The starting design was a nanobody of 120 residues, directed at a DUF1488 domain-containing protein from Pseudomonadota.

Target sequence: MMAGTKLLLETLRLADGGRVVCEVSAPDGSRAVSVIEASFFEEFIGGPKAEMTPQRQSRIVRENMGYLESEAERLWRQGARELVIR

Starting design: QVQLQESGGGLVQPGGSLRLSCTASESLSSFAVVGWYRQISGKERELVARIFIRFGIADYSDSVKGRFTITRDNTKNTVYLQMNSLKRGDTAVYYCNARLRGSSGGEFIWGQGTQVTVSS

Predicted structure:
Amino acid sequence: MMAGTKLLLETLRLADGGRVVCEVSAPDGSRAVSVIEASFFEEFIGGPKAEMTPQRQSRIVRENMGYLESEAERLWRQGARELVIR
Amino acid sequence: QVQLQESGGGLVQPGGSLRLSCTASESLSSFAVVGWYRQISGKERELVARIFIRFGIADYSDSVKGRFTITRDNTKNTVYLQMNSLKRGDTAVYYCNARLRGSSGGEFIWGQGTQVTVSS
Repeated sequence: MMAGTKLLLETLRLADGGRVVCEVSAPDGSRAVSVIEASFFEEFIGGPKAEMTPQRQSRIVRENMGYLESEAERLWRQGARELVIR
Repeated sequence: QVQLQESGGGLVQPGGSLRLSCTASESLSSFAVVGWYRQISGKERELVARIFIRFGIADYSDSVKGRFTITRDNTKNTVYLQMNSLKRGDTAVYYCNARLRGSSGGEFIWGQGTQVTVSS
């Protein structure tokens, strides 16, 4: 069984406040915007000297695509127009 | 105040095994990450293993991959480090550390440390 909502990684970009913006393909074929908040990335700060770089954020998104796609789909089905993931 | 208590260190021969425990004074769900660092004499503390609590993802240093395993028991507020195939180079003080969830990448809490000595 395939997930209905797909993260479009080629659209991934950095935004203010430590956020990452990435478009999704919704189950109906339309596009929506996901905003991945800084609080999501803060869960992955692993050590006292760790730095949250754009490269680390991109890696975290790729490694957690399944979770992010599930959350985006849940929000979209609830009627959200901007899919904010925390 | 949140506290971490390590136990399980000791003296073991090369090739042996030890299991370290880190027990927190509150629920593991309060933490974003719990992990193990070690300090080899004359060196800085270095990461050994850590677990990101929300997502259950374990991360290991290259020097211990395949030999060490980090696990947790939520009912005992405890994180374990199973250390197999121990080498003399694993001799160090092992520290548990953790960071609370929700604050801006905030303060890491450290345990007191437990000595592991690998010697024949």

All structures were predicted, and every effect on binding was judged from the modelled interface rather than measured. Numbering is sequential along each chain, not by an antibody scheme.

The binder sat across a helical patch and an adjoining loop. In CDR2, Phe52 lay against target Phe44 and Gly46, and Phe55 nestled among target Phe40, Glu43, Phe44 and Tyr67. Binder Arg54 hydrogen-bonded to target Tyr67 and the Arg86 backbone, while binder Val33 and Arg50 met target Gly46. In CDR3, Arg99 bonded to the target backbone at Glu42 and Ile45, Arg101 paired with target Glu43, and Phe108 covered the target loop from Gly46 to Pro48.

## Variant 1: position 33

Carrying Val33→Ser, the binder was predicted to bind less well than the starting design. This CDR1 valine had rested on target Gly46, and with serine the binder could not be placed reliably. Losing that nonpolar contact may have been costly with the surrounding residues unchanged.

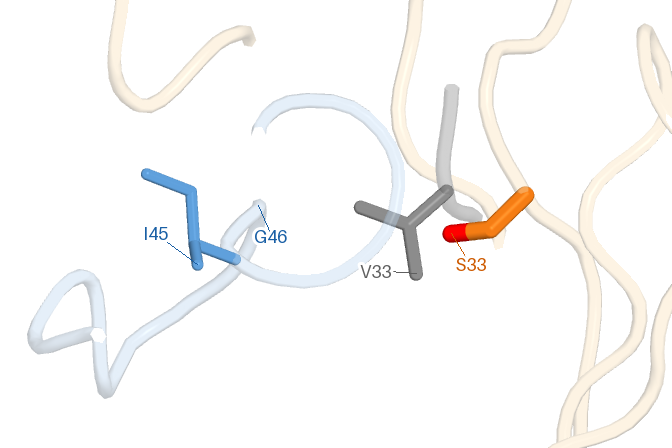
Val33→Ser near target Ile45 and Gly46, with the old side chain gray, the new one orange and target residues blue. The close-ups each come from a single predicted structure, whose polar contacts are dashed; the discussion ignores those that don't recur across predictions.

## Variant 2: positions 55, 101, 105 and 108

When it came to Phe55→Ser, Arg101→Tyr, Gly105→His and Phe108→Met, predicted binding got worse. The replacements removed the rings facing the target's aromatic patch and loop, along with the salt bridge to target Glu43; the glycine had only grazed target Ile45. No dependable pose emerged, and the individual costs could not be separated.

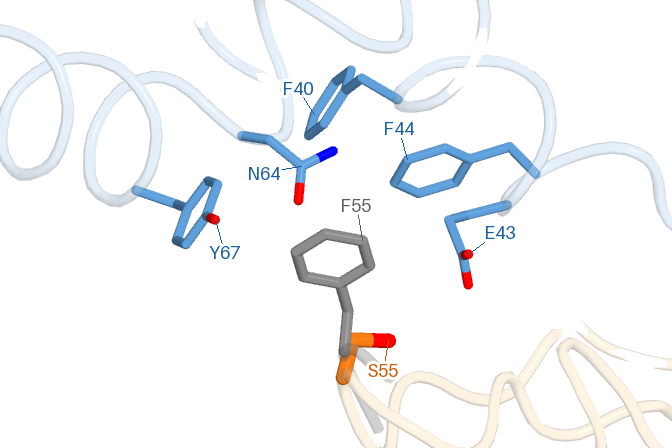
Phe55→Ser, overlaid on the earlier pose, with target Phe40, Phe44 and Tyr67.

## Variant 3: positions 55, 99, 101 and 108

Introducing Phe55→Leu, Arg99→Lys, Arg101→Gly and Phe108→Leu decreased the binder's predicted affinity. Leucine is hydrophobic but lacks a flat aromatic face, lysine offers fewer hydrogen bonds than arginine, and glycine cannot form a salt bridge with target Glu43. Any of these might have mattered, but the complex was too uncertain to tell.

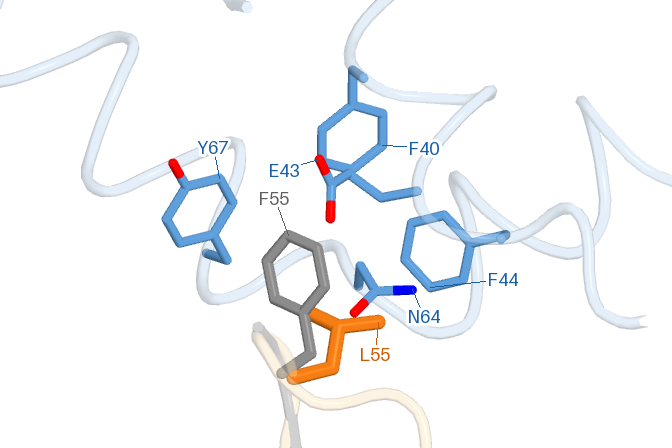
Phe55→Leu, overlaid on the earlier pose, with target Phe40, Phe44 and Tyr67.

## Variant 4: position 101

With Arg101→Tyr alone, the binder was greatly impaired in modelled binding relative to the starting design, which remained the best so far. Neutral tyrosine could not reproduce arginine's salt bridge to target Glu43, and no convincing pose was found. This suggested that the charge pair helped anchor CDR3.

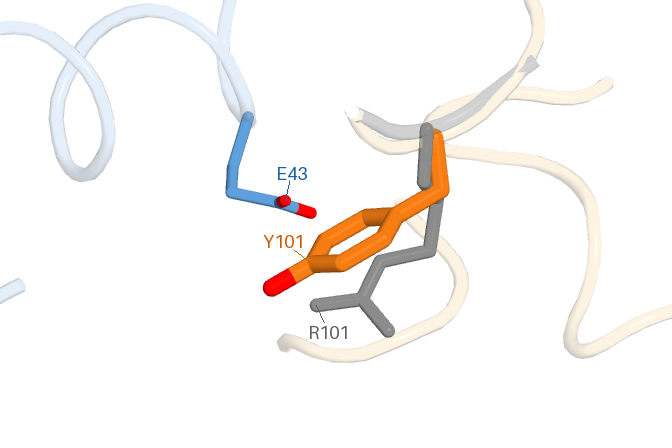
Arg101→Tyr, overlaid on the earlier pose, beside target Glu43.

## Variant 5: position 97

For Asn97→Leu, predicted binding got better, and the replacement was kept. At the base of CDR3, asparagine had brushed target Pro48; leucine lightly touched both Pro48 and Gly46. A nonpolar side chain may have suited this glycine and proline surface, although such faint contacts hardly explained the gain.

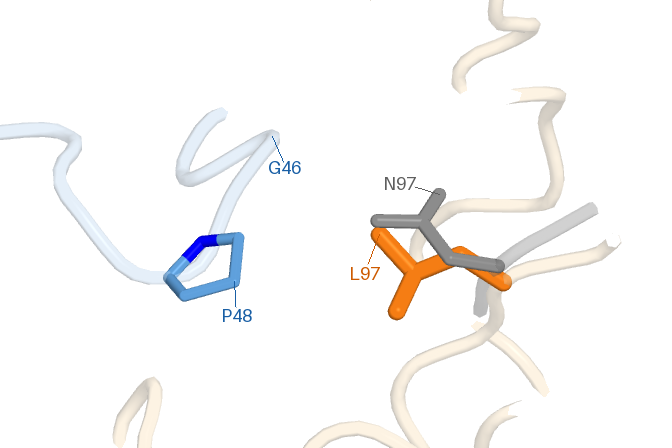
Asn97→Leu beside target Gly46 and Pro48.

## Variant 6: positions 52, 54, 101 and 104

Introducing Phe52→Ile, Arg54→Tyr, Arg101→Asp and Ser104→Asn sharply decreased predicted affinity. The ring against target Phe44 and the arginine bonding to target Tyr67 and Arg86 were gone, and an acid replaced the partner of target Glu43, possibly repelling it. The serine had merely skimmed target Glu42. Without a reliable pose, blame could not be apportioned.

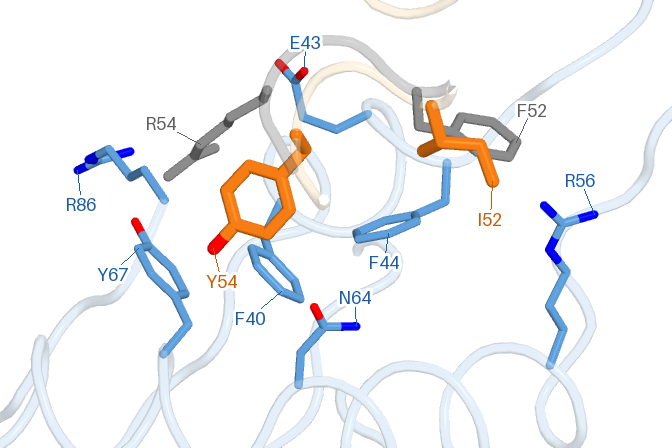
Phe52→Ile and Arg54→Tyr, overlaid on the earlier pose, with target Glu43, Phe44, Tyr67 and Arg86.

## Variant 7: positions 32, 33, 50 and 108

Carrying Ala32→Ser, Val33→Ser, Arg50→Pro and Phe108→Tyr, the binder improved in predicted binding over the best design so far, and all four were carried forward. Binder Ser32 settled against target Glu43, which alanine had scarcely reached. Binder Ser33 and Tyr108 hydrogen-bonded to the target backbone at Ile45 and Gly47, respectively, with the tyrosine still covering Gly47 and Pro48. Proline stayed against target Gly46, giving up arginine's backbone hydrogen bond but removing a positive charge near target Arg56.

Elsewhere, binder Tyr37 gained contact with target Gly47, binder Phe52 reached target Ile45, and binder Asp59 formed a salt bridge with target Arg59. Binder Arg99 lost its hydrogen bond to target Ile45. Reduced repulsion and new backbone bonds plausibly helped, but no replacement could be credited individually. Val33→Ser had been unfavorable alone, so its effect may have depended on its neighbors.

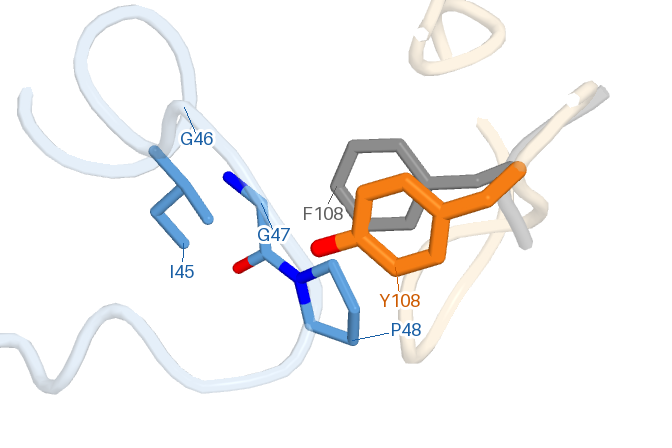
Phe108→Tyr beside the target loop from Ile45 to Pro48.

## Variant 8: position 99

When it came to Arg99→His, computed binding got much worse. Histidine still lay against target Ile45 but lost both the salt bridge and the backbone hydrogen bond to target Glu42. Binder Phe52 also lost contact with target Ile45. Being shorter and mostly neutral, histidine probably lacked the necessary reach and charge.

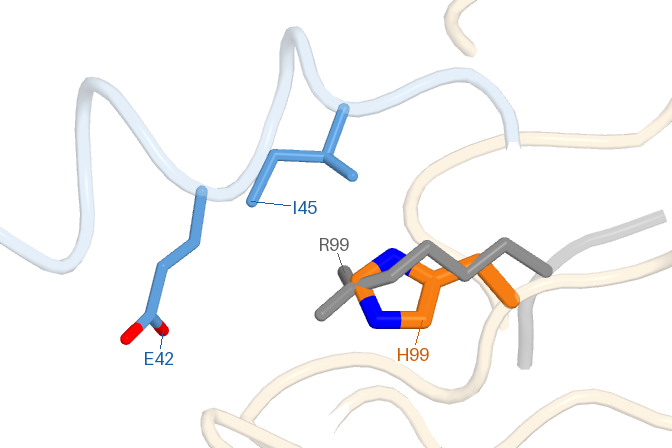
Arg99→His with target Glu42 and Ile45.

## Variant 9: positions 33, 57, 97 and 108

Introducing Ser33→Ile, Ile57→Thr, Leu97→Asn and Tyr108→Phe greatly lowered expected affinity and left the pose unresolved. Hydroxyls disappeared from the residues that had bonded to the target backbone at Ile45 and Gly47, and the favorable leucine was reverted. Binder Ile57 had only grazed target Asn64. A looser hold on the loop was one plausible cause.

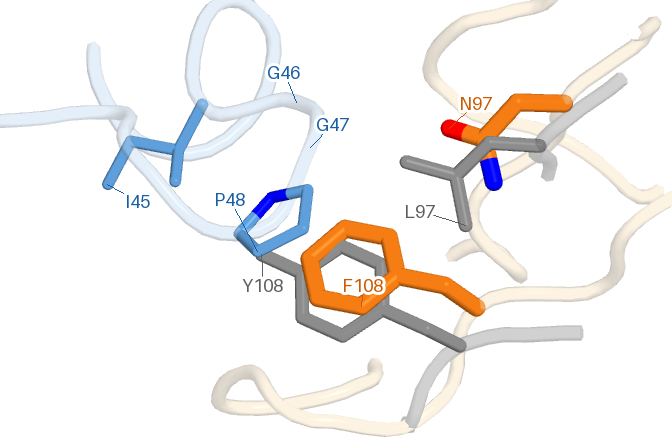
Tyr108→Phe and Leu97→Asn with target Ile45, Gly46, Gly47 and Pro48.

## Variant 10: positions 50, 52, 54 and 99

With Pro50→Lys, Phe52→Leu, Arg54→Asn and Arg99→Tyr, the binder was predicted to bind far less well than the best design so far. Lysine may have restored repulsion near target Arg56, while the other replacements altered the partners of target Phe44, Tyr67 and Glu42. The model offered no trustworthy arrangement from which to read new contacts.

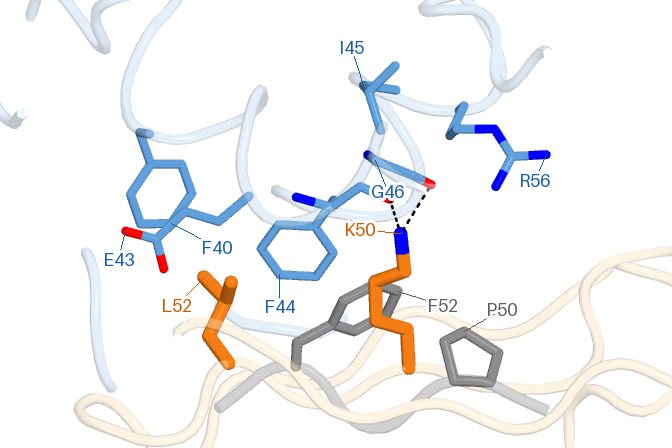
Phe52→Leu and Pro50→Lys with target Phe44, Ile45, Gly46 and Arg56.

## Variant 11: position 103

For Ser103→Thr, predicted binding stayed about where it was. Neither residue made a persistent contact with the target from this CDR3 position, so the added methyl group presumably had little to act on. Serine was retained.

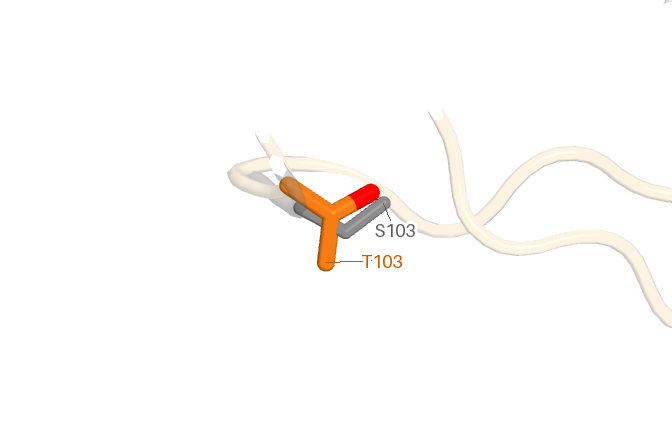
Ser103→Thr in the binder.

## Variant 12: position 55

Introducing Phe55→Tyr markedly decreased modelled affinity. The ring kept its contacts with target Phe40 and Tyr67 but lost those with Glu43 and Phe44, and binder Arg54 no longer bonded to the backbone of target Arg86. The added hydroxyl apparently fitted poorly in this largely aromatic site, disturbing its neighbor as well.

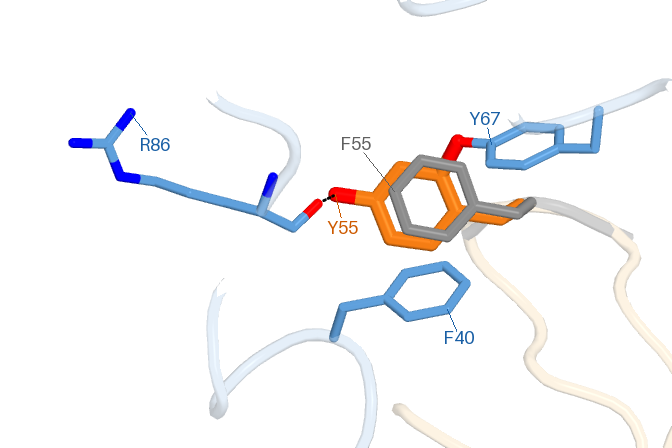
Phe55→Tyr, with the old binder overlaid on the new pose, near target Phe40, Tyr67 and Arg86.

## Variant 13: positions 32, 33, 55 and 59

Carrying Ser32→His, Ser33→Phe, Phe55→Tyr and Asp59→Trp, the binder fell far below the best design so far in predicted binding, and its placement became uncertain. Bulky rings replaced the serines beside target Glu43 and Ile45, and tryptophan removed the acid paired with target Arg56 and Arg59. Since Phe55→Tyr was damaging alone, the cost of the others remained unknown.

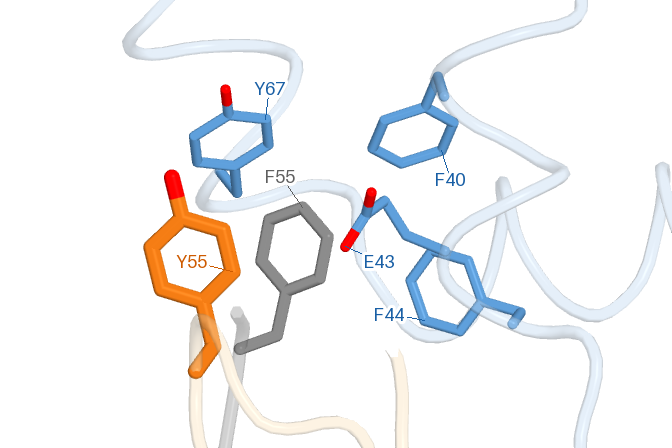
Phe55→Tyr, overlaid on the earlier pose, with target Phe40, Glu43, Phe44 and Tyr67.

## Variant 14: position 54

When it came to Arg54→Ile, computed binding got far worse. Arginine had lain along target Glu43 while hydrogen-bonding to target Tyr67 and the Arg86 backbone. A short, branched hydrocarbon cannot make those bonds, which may explain why no credible pose remained.

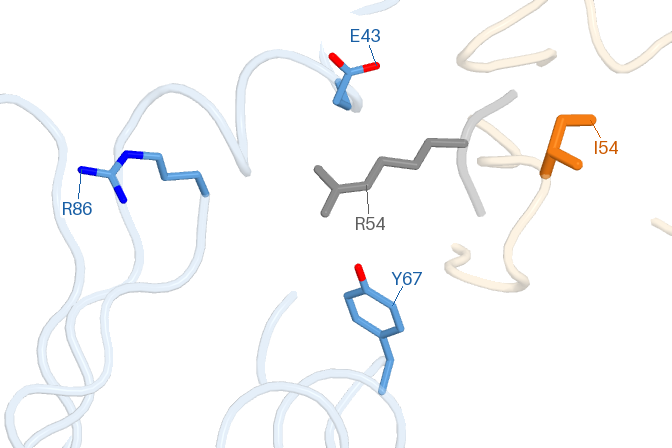
Arg54→Ile with target Glu43, Tyr67 and Arg86.

## Variant 15: position 99

Introducing Arg99→Tyr strongly reduced predicted affinity. Like histidine, tyrosine preserved contact with target Ile45 but gave up the salt bridge and backbone hydrogen bond to target Glu42. Together, the two results implied that packing alone was insufficient here.

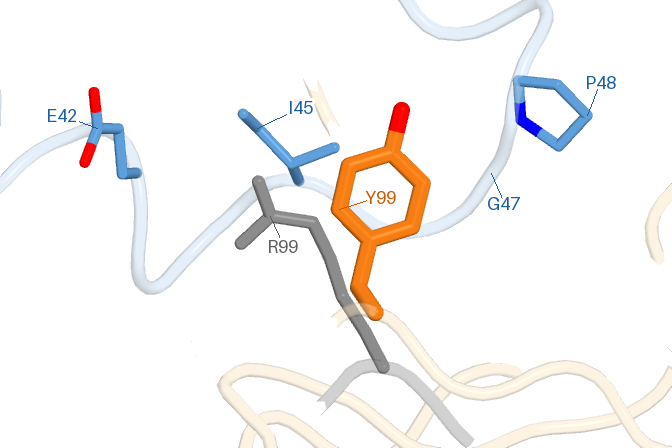
Arg99→Tyr with target Glu42, Ile45, Gly47 and Pro48.

## Variant 16: position 54

With Arg54→Asn, the binder was severely impaired in modelled binding against the best design so far. Asparagine just brushed target Glu43 and bonded to neither target Tyr67 nor Arg86. Taken with the isoleucine result, this suggested that the position needed length as well as hydrogen-bond donors.

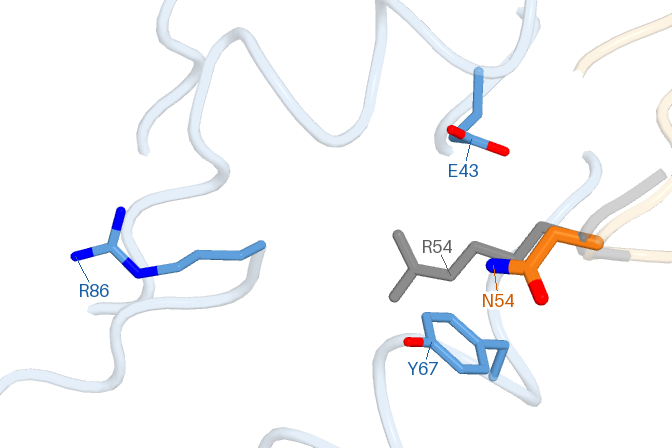
Arg54→Asn with target Glu43, Tyr67 and Arg86.

## Variant 17: position 57

For Ile57→Ser, predicted binding got better, and the replacement was kept. This CDR2 isoleucine had made glancing contact with target Asn64, whereas serine lightly touched target Phe44. A small polar residue may have been easier to accommodate at the interface rim, but the contacts gave no clear explanation.

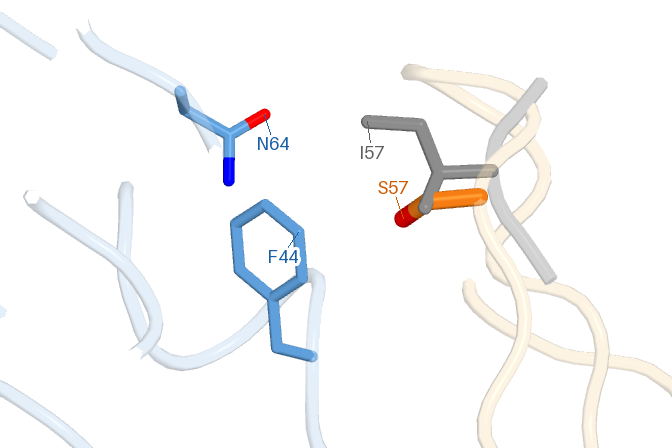
Ile57→Ser with target Phe44 and Asn64.

## Variant 18: position 57

Introducing Ser57→Tyr greatly decreased expected affinity, so serine stayed. Tyrosine made fuller contact, lying against target Phe44 and Glu63 and hydrogen-bonding to the latter. Binder Phe52 also gained contact with target Gly46, but binder Tyr37 lost its contact with target Pro48. The contacts alone did not explain so large a drop; the ring may have shifted the binder's seating, consistent with serine also outperforming isoleucine.

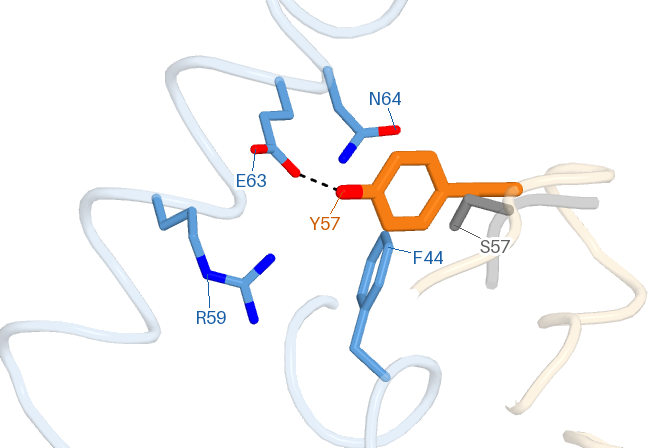
Ser57→Tyr with target Phe44, Arg59, Glu63 and Asn64.

## The resulting design and the target's preferences

Variant 17 was the best overall, with far better predicted binding than the start and a confidently modelled interface. It carried Ala32→Ser, Val33→Ser, Arg50→Pro, Ile57→Ser, Asn97→Leu and Phe108→Tyr.

Final design: QVQLQESGGGLVQPGGSLRLSCTASESLSSFSSVGWYRQISGKERELVAPIFIRFGSADYSDSVKGRFTITRDNTKNTVYLQMNSLKRGDTAVYYCLARLRGSSGGEYIWGQGTQVTVSS

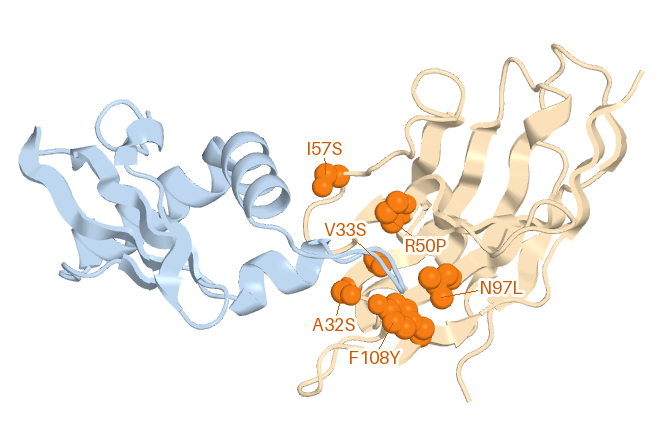
The whole final complex, with the target pale blue, the binder pale orange and side chains that differ from the start as orange spheres.

The predictions favored long, positively charged side chains around the target's acidic helix: binder Arg99 at target Glu42, binder Arg101 at target Glu43, and binder Arg54 reaching target Tyr67 and the Arg86 backbone. They also favored phenylalanine at binder position 55, among target Phe40, Phe44 and Tyr67. Single replacements supported each of these choices. Binder Phe52 against target Phe44, and binder Asp59 opposite target Arg56 and Arg59, looked useful but were changed only in combinations.

Along the target's Ile45 to Pro48 loop, the predictions favored binder Leu97 and, as a set, small residues at 32 and 33, proline at 50 and tyrosine at 108, with Ser33 and Tyr108 bonding to the target backbone. In the final model, framework Tyr37 and Trp110 also met target Pro48, and framework Glu44 paired with target Lys49, though none was varied.

The computed results argued against trading the anchoring arginines for shorter or aromatic residues, adding a hydroxyl at binder position 55, placing bulk at 57 and, more tentatively, putting positive charge at 50. Additional contacts at the rim were no guarantee of better predicted binding.